Side-chain replacements in a nanobody against a RelE/ParE family toxin

The target is a type II toxin-antitoxin system RelE/ParE family toxin from Aequorivita, or possibly one domain of it: MDFNLEFSREADIEFNTIDCFFCAIGVGARFHKDFHLQMMRIQSNPFQFQVRYGDIRIVHLKDFKYSIHYNVVNETITVLRILNQHQSY

The starting binder is a nanobody (VHH): QVQLQESGGGLVQAGGSLRLSCTASGRTFKIYTMGWFRQAPGKEREFVATVAEDRYLTDYADSVKGRFTISRDNAKNTVYLQMNSLKPEDTAVYYCAALTATGPTLANLKLYWGQGTQVTVSS

Predicted starting complex, target first:
Amino acid sequence: MDFNLEFSREADIEFNTIDCFFCAIGVGARFHKDFHLQMMRIQSNPFQFQVRYGDIRIVHLKDFKYSIHYNVVNETITVLRILNQHQSY
Amino acid sequence: QVQLQESGGGLVQAGGSLRLSCTASGRTFKIYTMGWFRQAPGKEREFVATVAEDRYLTDYADSVKGRFTISRDNAKNTVYLQMNSLKPEDTAVYYCAALTATGPTLANLKLYWGQGTQVTVSS
Repeated sequence: MDFNLEFSREADIEFNTIDCFFCAIGVGARFHKDFHLQMMRIQSNPFQFQVRYGDIRIVHLKDFKYSIHYNVVNETITVLRILNQHQSY
Repeated sequence: QVQLQESGGGLVQAGGSLRLSCTASGRTFKIYTMGWFRQAPGKEREFVATVAEDRYLTDYADSVKGRFTISRDNAKNTVYLQMNSLKPEDTAVYYCAALTATGPTLANLKLYWGQGTQVTVSS
């Protein structure tokens, strides 16, 4: 349980943009809950999700069509992107 | 920084009930989501339930829906898990988790875990 958690600049911007949109349409709290759950799952066992491209692993949100793209290097989890599931990566 | 203290575990017969509690203490900016995970011997830790800071938005693993209820008391920084209709497959160490922030950015987001409490459900 001692993995450090970091966010790329791109992921931070993407999160804030998505959060702003969902808050504006009244579902911000649901988005936070889903995002938080997936972050908890990642940190509990970051290797449970298979590598999809390069060294990157992908977790899909449960109720929103967004995915968390992350890697694990030297006990640090880095969230690299938060992308709509219809986007190419 | 933040410490989580679980209580309420024990031995119970199948069909029985237990109520777990977990209290967060220490200095924190905000506690967003609290929840429970569990780990049975030889298995990976798995999600059980979460509750958002509004106390209403909850989520449950499919295996516990309808049997377990999560709740929280924000004044006490405490999360509860009411476990009813317990089955032997619910036997595990149950871990409290809290997602917190000490500042306004994602970089200050931190996940804390308790030490776990044993739940044993006998046939």

Residues are numbered sequentially along each chain, without an antibody numbering scheme. All structures and binding effects described here are computed, and none has been measured.

The site is largely helical. The nanobody's CDR1 lies against target H36 and M40, CDR2 reaches target A29, R30, K33 and K62, and CDR3 runs from target F7, F15 and F35 to Q43. Framework residues cover target L37, R41 and S44. Each round replaces nanobody residues in the best design so far and is compared with that design.

Round 1 makes A107S and L109M in CDR3, where neither original residue has a steady target contact. Checked in silico, the pair looks like an upgrade. M109 rests against target F7, S107 grazes the same ring, and nanobody A97 gains contact with target M40. The flexible methionine may reach the ring more easily than leucine, although the two effects cannot be separated. Both replacements are carried forward.

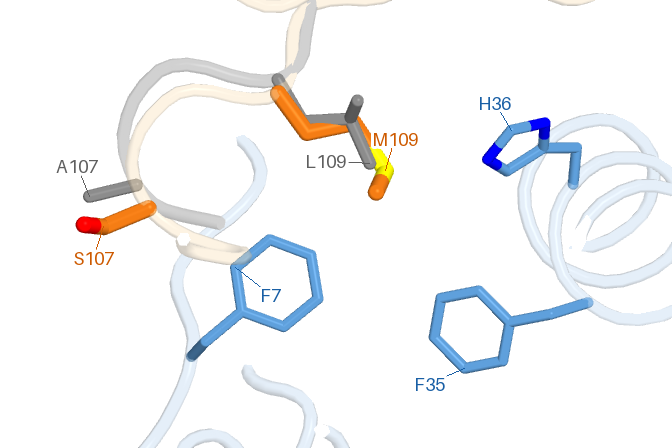
L109M and A107S near target F7, F35 and H36, with old side chains in gray, new ones in orange and target residues in blue. Each close-up shows one of several predicted models, with close polar atoms joined by dashes; the text counts only contacts that most of the models share.

Round 2 tests L111K in CDR3. The leucine lies against target M39, M40 and Q43. The variant is predicted to bind far worse and is dropped. It has no reliable modelled placement, so its contacts are unknown. A likely cause is the cost of putting a charge against the methionines.

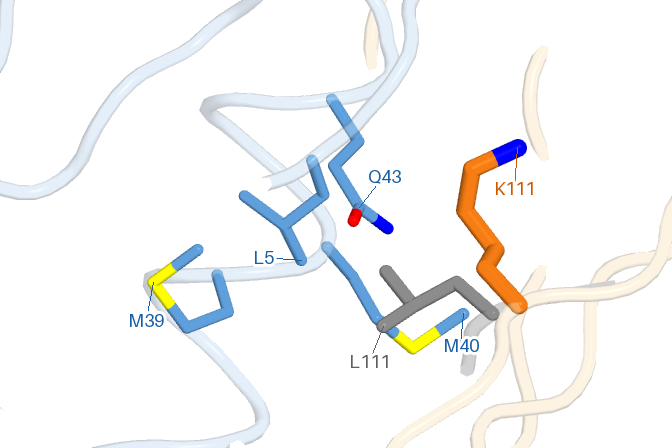
L111K with target L5, M39, M40 and Q43.

Round 3 tests L106A in CDR3. The leucine touches target F7, F15 and F35, and a backbone hydrogen bond links it to target D12. The predicted effect on binding is neutral, and the leucine stays. Alanine loses F35 but keeps the other contacts, while nanobody S107 gains hydrogen bonds to D12. These may offset the lost bulk, or the large side chain may simply contribute little.

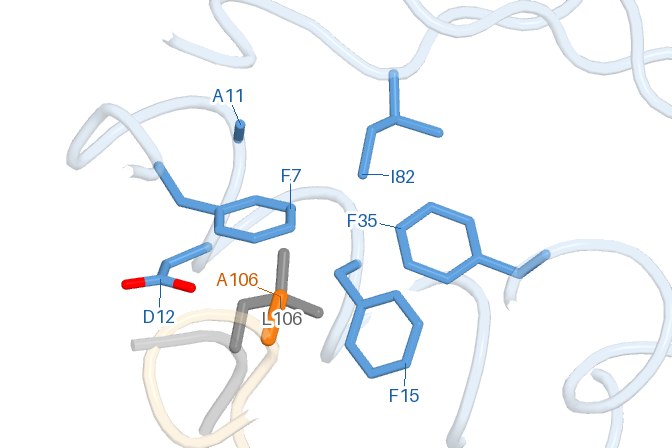
L106A with target F7, D12, F15 and F35.

Round 4 combines L57I in CDR2 with L111D. L57 contacts target A29, R30 and K33, and L111 contacts target M39, M40 and Q43. In the model this is a large downgrade, and neither replacement is kept. No dependable pose emerges. A charge at 111 is again the likelier cause, since aspartate is costly to strip of water, but L57I is not tested alone.

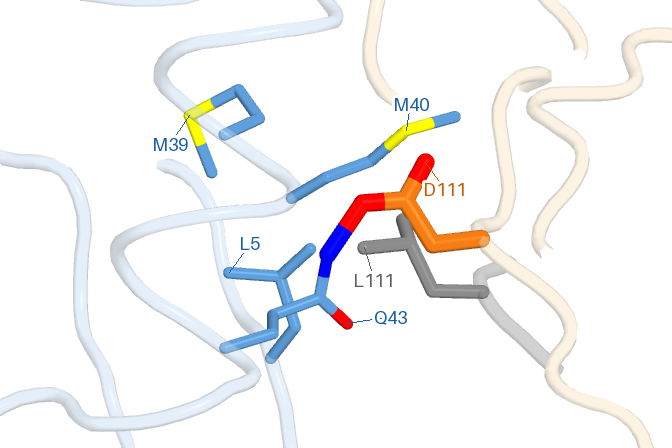
L111D with target L5, M39, M40 and Q43.

Round 5 introduces A97F and S107F in CDR3. A97 touches target M40, and S107 only brushes target F7. The variant is expected to bind far worse and is discarded. The model cannot place it with confidence. Either ring could crowd a space that accommodates a small residue, and the result does not show which is responsible.

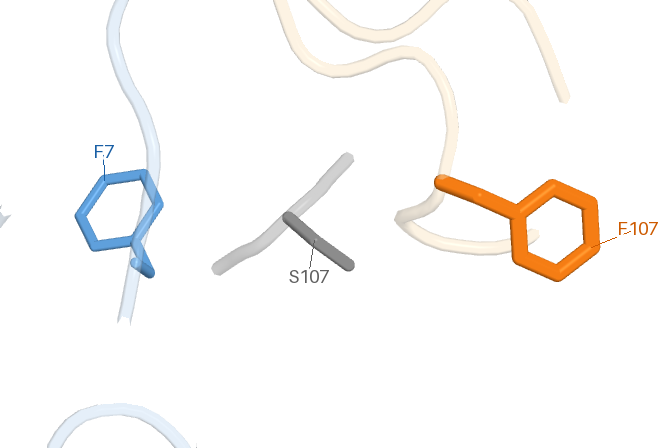
S107F near target F7, with the variant laid onto the earlier design's pose.

Round 6 tests L99R in CDR3, where the leucine sits against target H36. The computed effect is strongly unfavorable for binding, so leucine remains. The pose is too uncertain to yield contacts. Arginine is long and charged, and probably fits poorly between the histidine and the nonpolar target residues nearby.

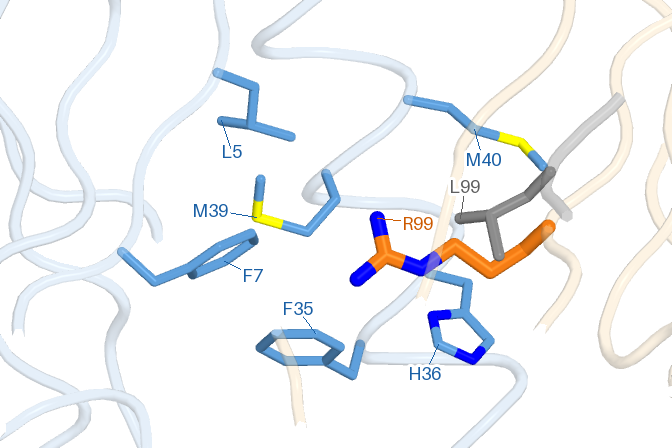
L99R with target F35, H36, M39 and M40.

Round 7 pairs T58I in CDR2 with L106N. T58 grazes target K33, while L106 has its contacts with target F7, F15 and F35 and its backbone bond to D12. The calculation shows essentially no change, and the pair is not adopted. I58 still only grazes K33, and N106 retains just F15. Nanobody S107 gains contact with target F7 and a hydrogen bond to D12, while other contacts shift around target H36, M40 and K62. As with alanine, the neighboring serine may compensate for the loss of leucine.

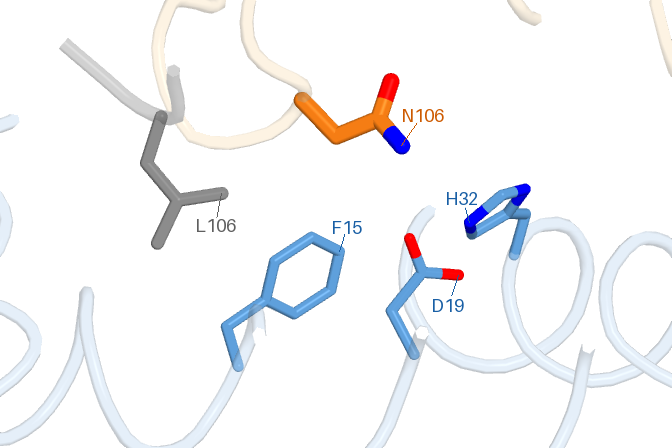
L106N with target F15, D19 and H32, with the old binder laid onto the new pose.

Round 8 makes T58V alone, at the threonine that skims target K33. The variant is predicted to bind about equally well, and threonine stays. Valine makes the same marginal contact. The position probably lies too far toward the edge of the interface for an exchange of hydroxyl for methyl to matter.

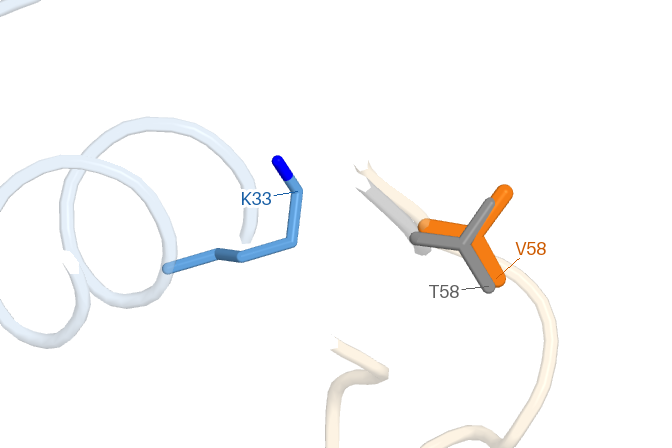
T58V beside target K33.

Round 9 tests L99H, replacing the leucine that meets target H36. The predicted effect on binding is strongly unfavorable, and the replacement is rejected. H99 keeps the contact and adds a hydrogen bond to H36, and nanobody L106 and S107 gain contacts with target D12. These contacts do not explain the loss. Together with the arginine result, it suggests that a polar group is costly here even when it finds a partner.

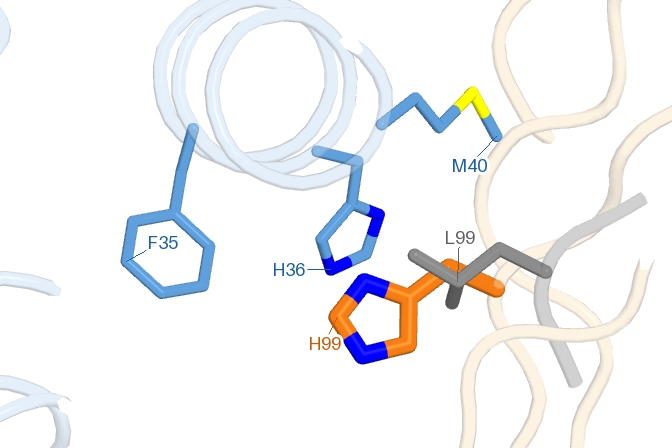
L99H with target F35, H36 and M40.

Round 10 tests T33Q in CDR1. The threonine hydrogen bonds to target H36 and touches both H36 and M40. Evaluated computationally, the replacement is an upgrade, and it joins the best design so far. Q33 preserves those interactions and also reaches target K33, lying against it and hydrogen bonding to its backbone. Nanobody A97 loses contact with M40. The longer side chain, with an amide that can both donate and accept hydrogen bonds, probably bridges neighboring turns of the target helix.

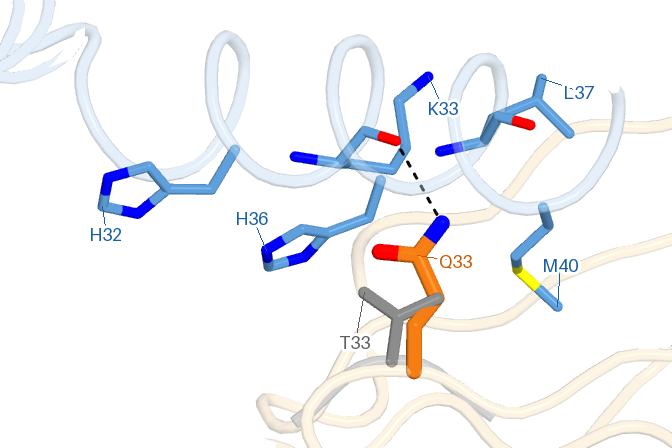
T33Q with target K33, H36, L37 and M40.

Round 11 combines Q33V with L99Y. The glutamine bonds to target H36 and the K33 backbone and touches M40, while the leucine now contacts target H36 and M40. The variant is expected to bind far worse, and both replacements are dropped. V33 keeps contact with H36 and M40 but forms no hydrogen bonds. Y99 additionally reaches target M39, which nanobody M109 no longer touches. Lost bonds and crowding by the ring are both plausible causes.

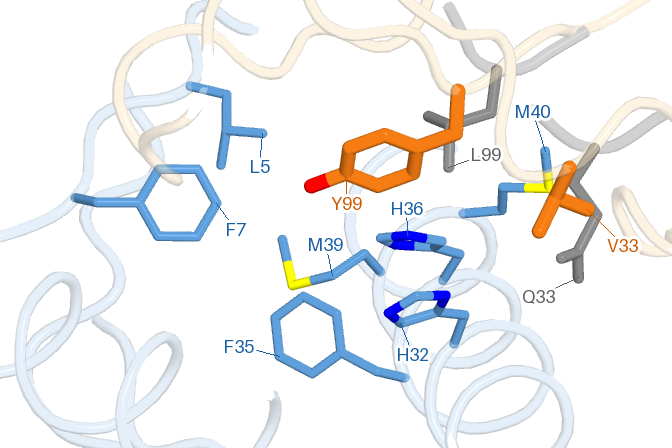
Q33V and L99Y with target F35, H36, M39 and M40.

Round 12 tests L111I, at a leucine that now touches target M40 and Q43. The computed effect is favorable for binding, and isoleucine is carried forward. I111 keeps these contacts and adds target L5 and M39, while nanobody framework W113 gains a hydrogen bond to target Q43. The two isomers have the same size and nonpolar character, so the gain probably comes from a better match of shape.

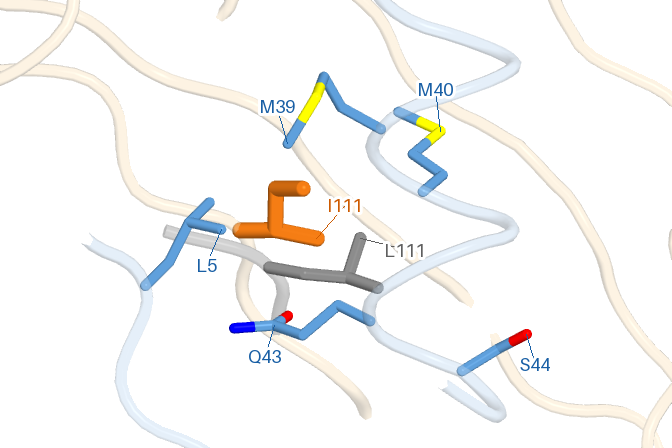
L111I with target L5, M39, M40 and Q43.

Round 13 makes I111K, replacing the isoleucine that rests among target L5, M39, M40 and Q43. In silico this is a large downgrade, and isoleucine is retained. As with the earlier lysine, no trustworthy pose is found. The repeated result supports the inference that this mostly nonpolar patch does not accept a charge.

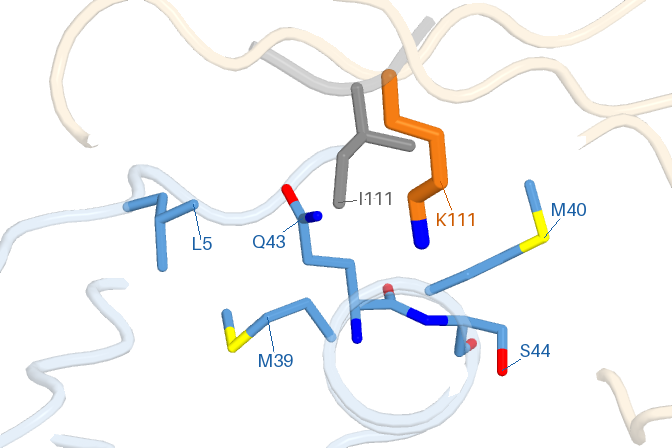
I111K with target L5, M39, M40 and Q43.

Round 14 pairs S107K with I111H. S107 lightly touches target F7 and D12, and I111 covers target L5, M39, M40 and Q43. The variant is predicted to bind far worse and is set aside. K107 only grazes D12, without forming a salt bridge. H111 keeps M40 and Q43 and hydrogen bonds to the latter, but loses L5 and M39. Nanobody Q33 also loses its hold on target H36. Poorer nonpolar coverage at 111 would fit the earlier rounds, though the lysine may share the blame.

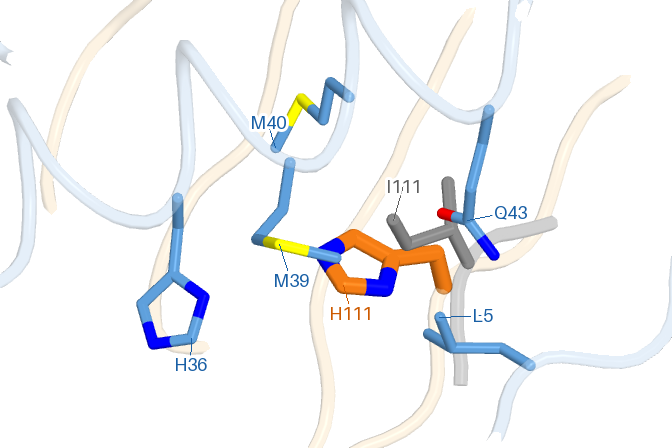
I111H with target L5, M39, M40 and Q43.

Round 15 tests T105S in CDR3, where the threonine leans against target D12. The modelled effect on binding is neutral, so threonine stays. Serine exchanges that contact for a hydrogen bond to D12. The bond may add little because water can satisfy both groups about as well.

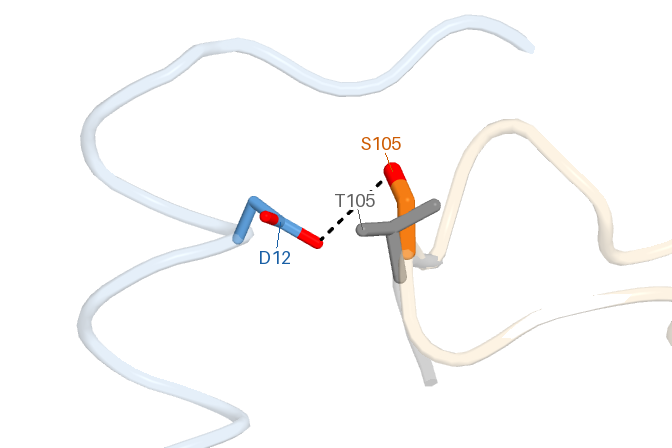
T105S beside target D12.

Round 16 tests Q33I. The glutamine touches target K33, H36 and M40 and hydrogen bonds to H36 and the K33 backbone. The replacement is a predicted downgrade and is not kept. I33 touches the same residues but forms no hydrogen bonds. Nanobody T50 and D59 also lose packing against target L37 and K62, respectively. With the contacts at 33 otherwise preserved, the amide's bonds are the likely source of glutamine's advantage.

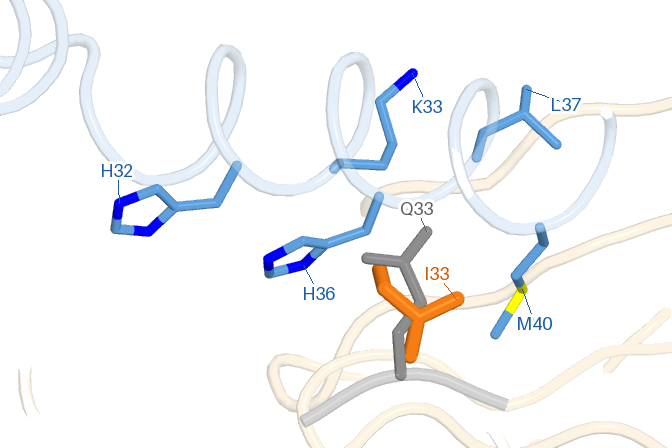
Q33I with target K33, H36, L37 and M40.

The best design overall is the one from round 12, carrying T33Q, A107S, L109M and L111I. It is predicted to bind far better than the start, and its modelled interface is confident. Its sequence is: QVQLQESGGGLVQAGGSLRLSCTASGRTFKIYQMGWFRQAPGKEREFVATVAEDRYLTDYADSVKGRFTISRDNAKNTVYLQMNSLKPEDTAVYYCAALTATGPTLSNMKIYWGQGTQVTVSS

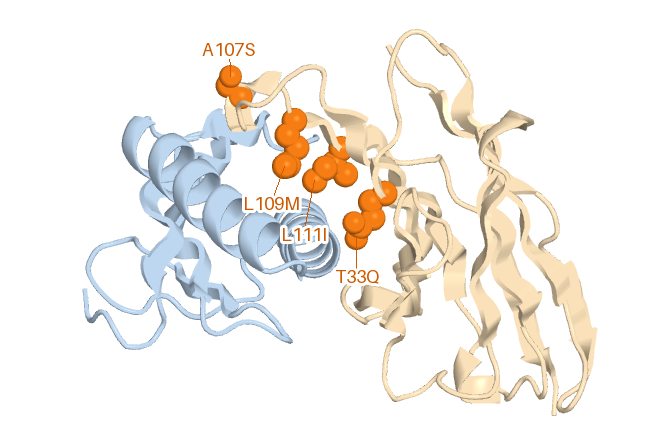
The final complex, with the target in pale blue, the binder in pale orange and the side chains that differ from the start as orange spheres.

The predictions favor a binder that covers the target's nonpolar surface with aliphatic side chains and hydrogen bonds to the adjoining helix. Nanobody position 111 does best with isoleucine against target L5, M39, M40 and Q43. Position 99 favors leucine beside target H36 and M40, and position 33 favors glutamine, which bonds to H36 and the K33 backbone. Nanobody M109, favored together with S107, extends the coverage to target F7, F35 and M39. Nanobody F37, F47 and W113 and the salt bridges from D59 to target K33 and K62 also support the modelled interface, but are never varied. Positions 58, 105 and 106 tolerate the replacements tried.

The predictions argue against charge at 111, arginine or histidine at 99, and a purely nonpolar residue at 33. Histidine at 111, tyrosine at 99 and large residues at 97 or 107 are also suspect, although each appears only in a paired replacement. In these models, a new hydrogen bond is no assurance of a gain when it comes at the expense of a nonpolar side chain.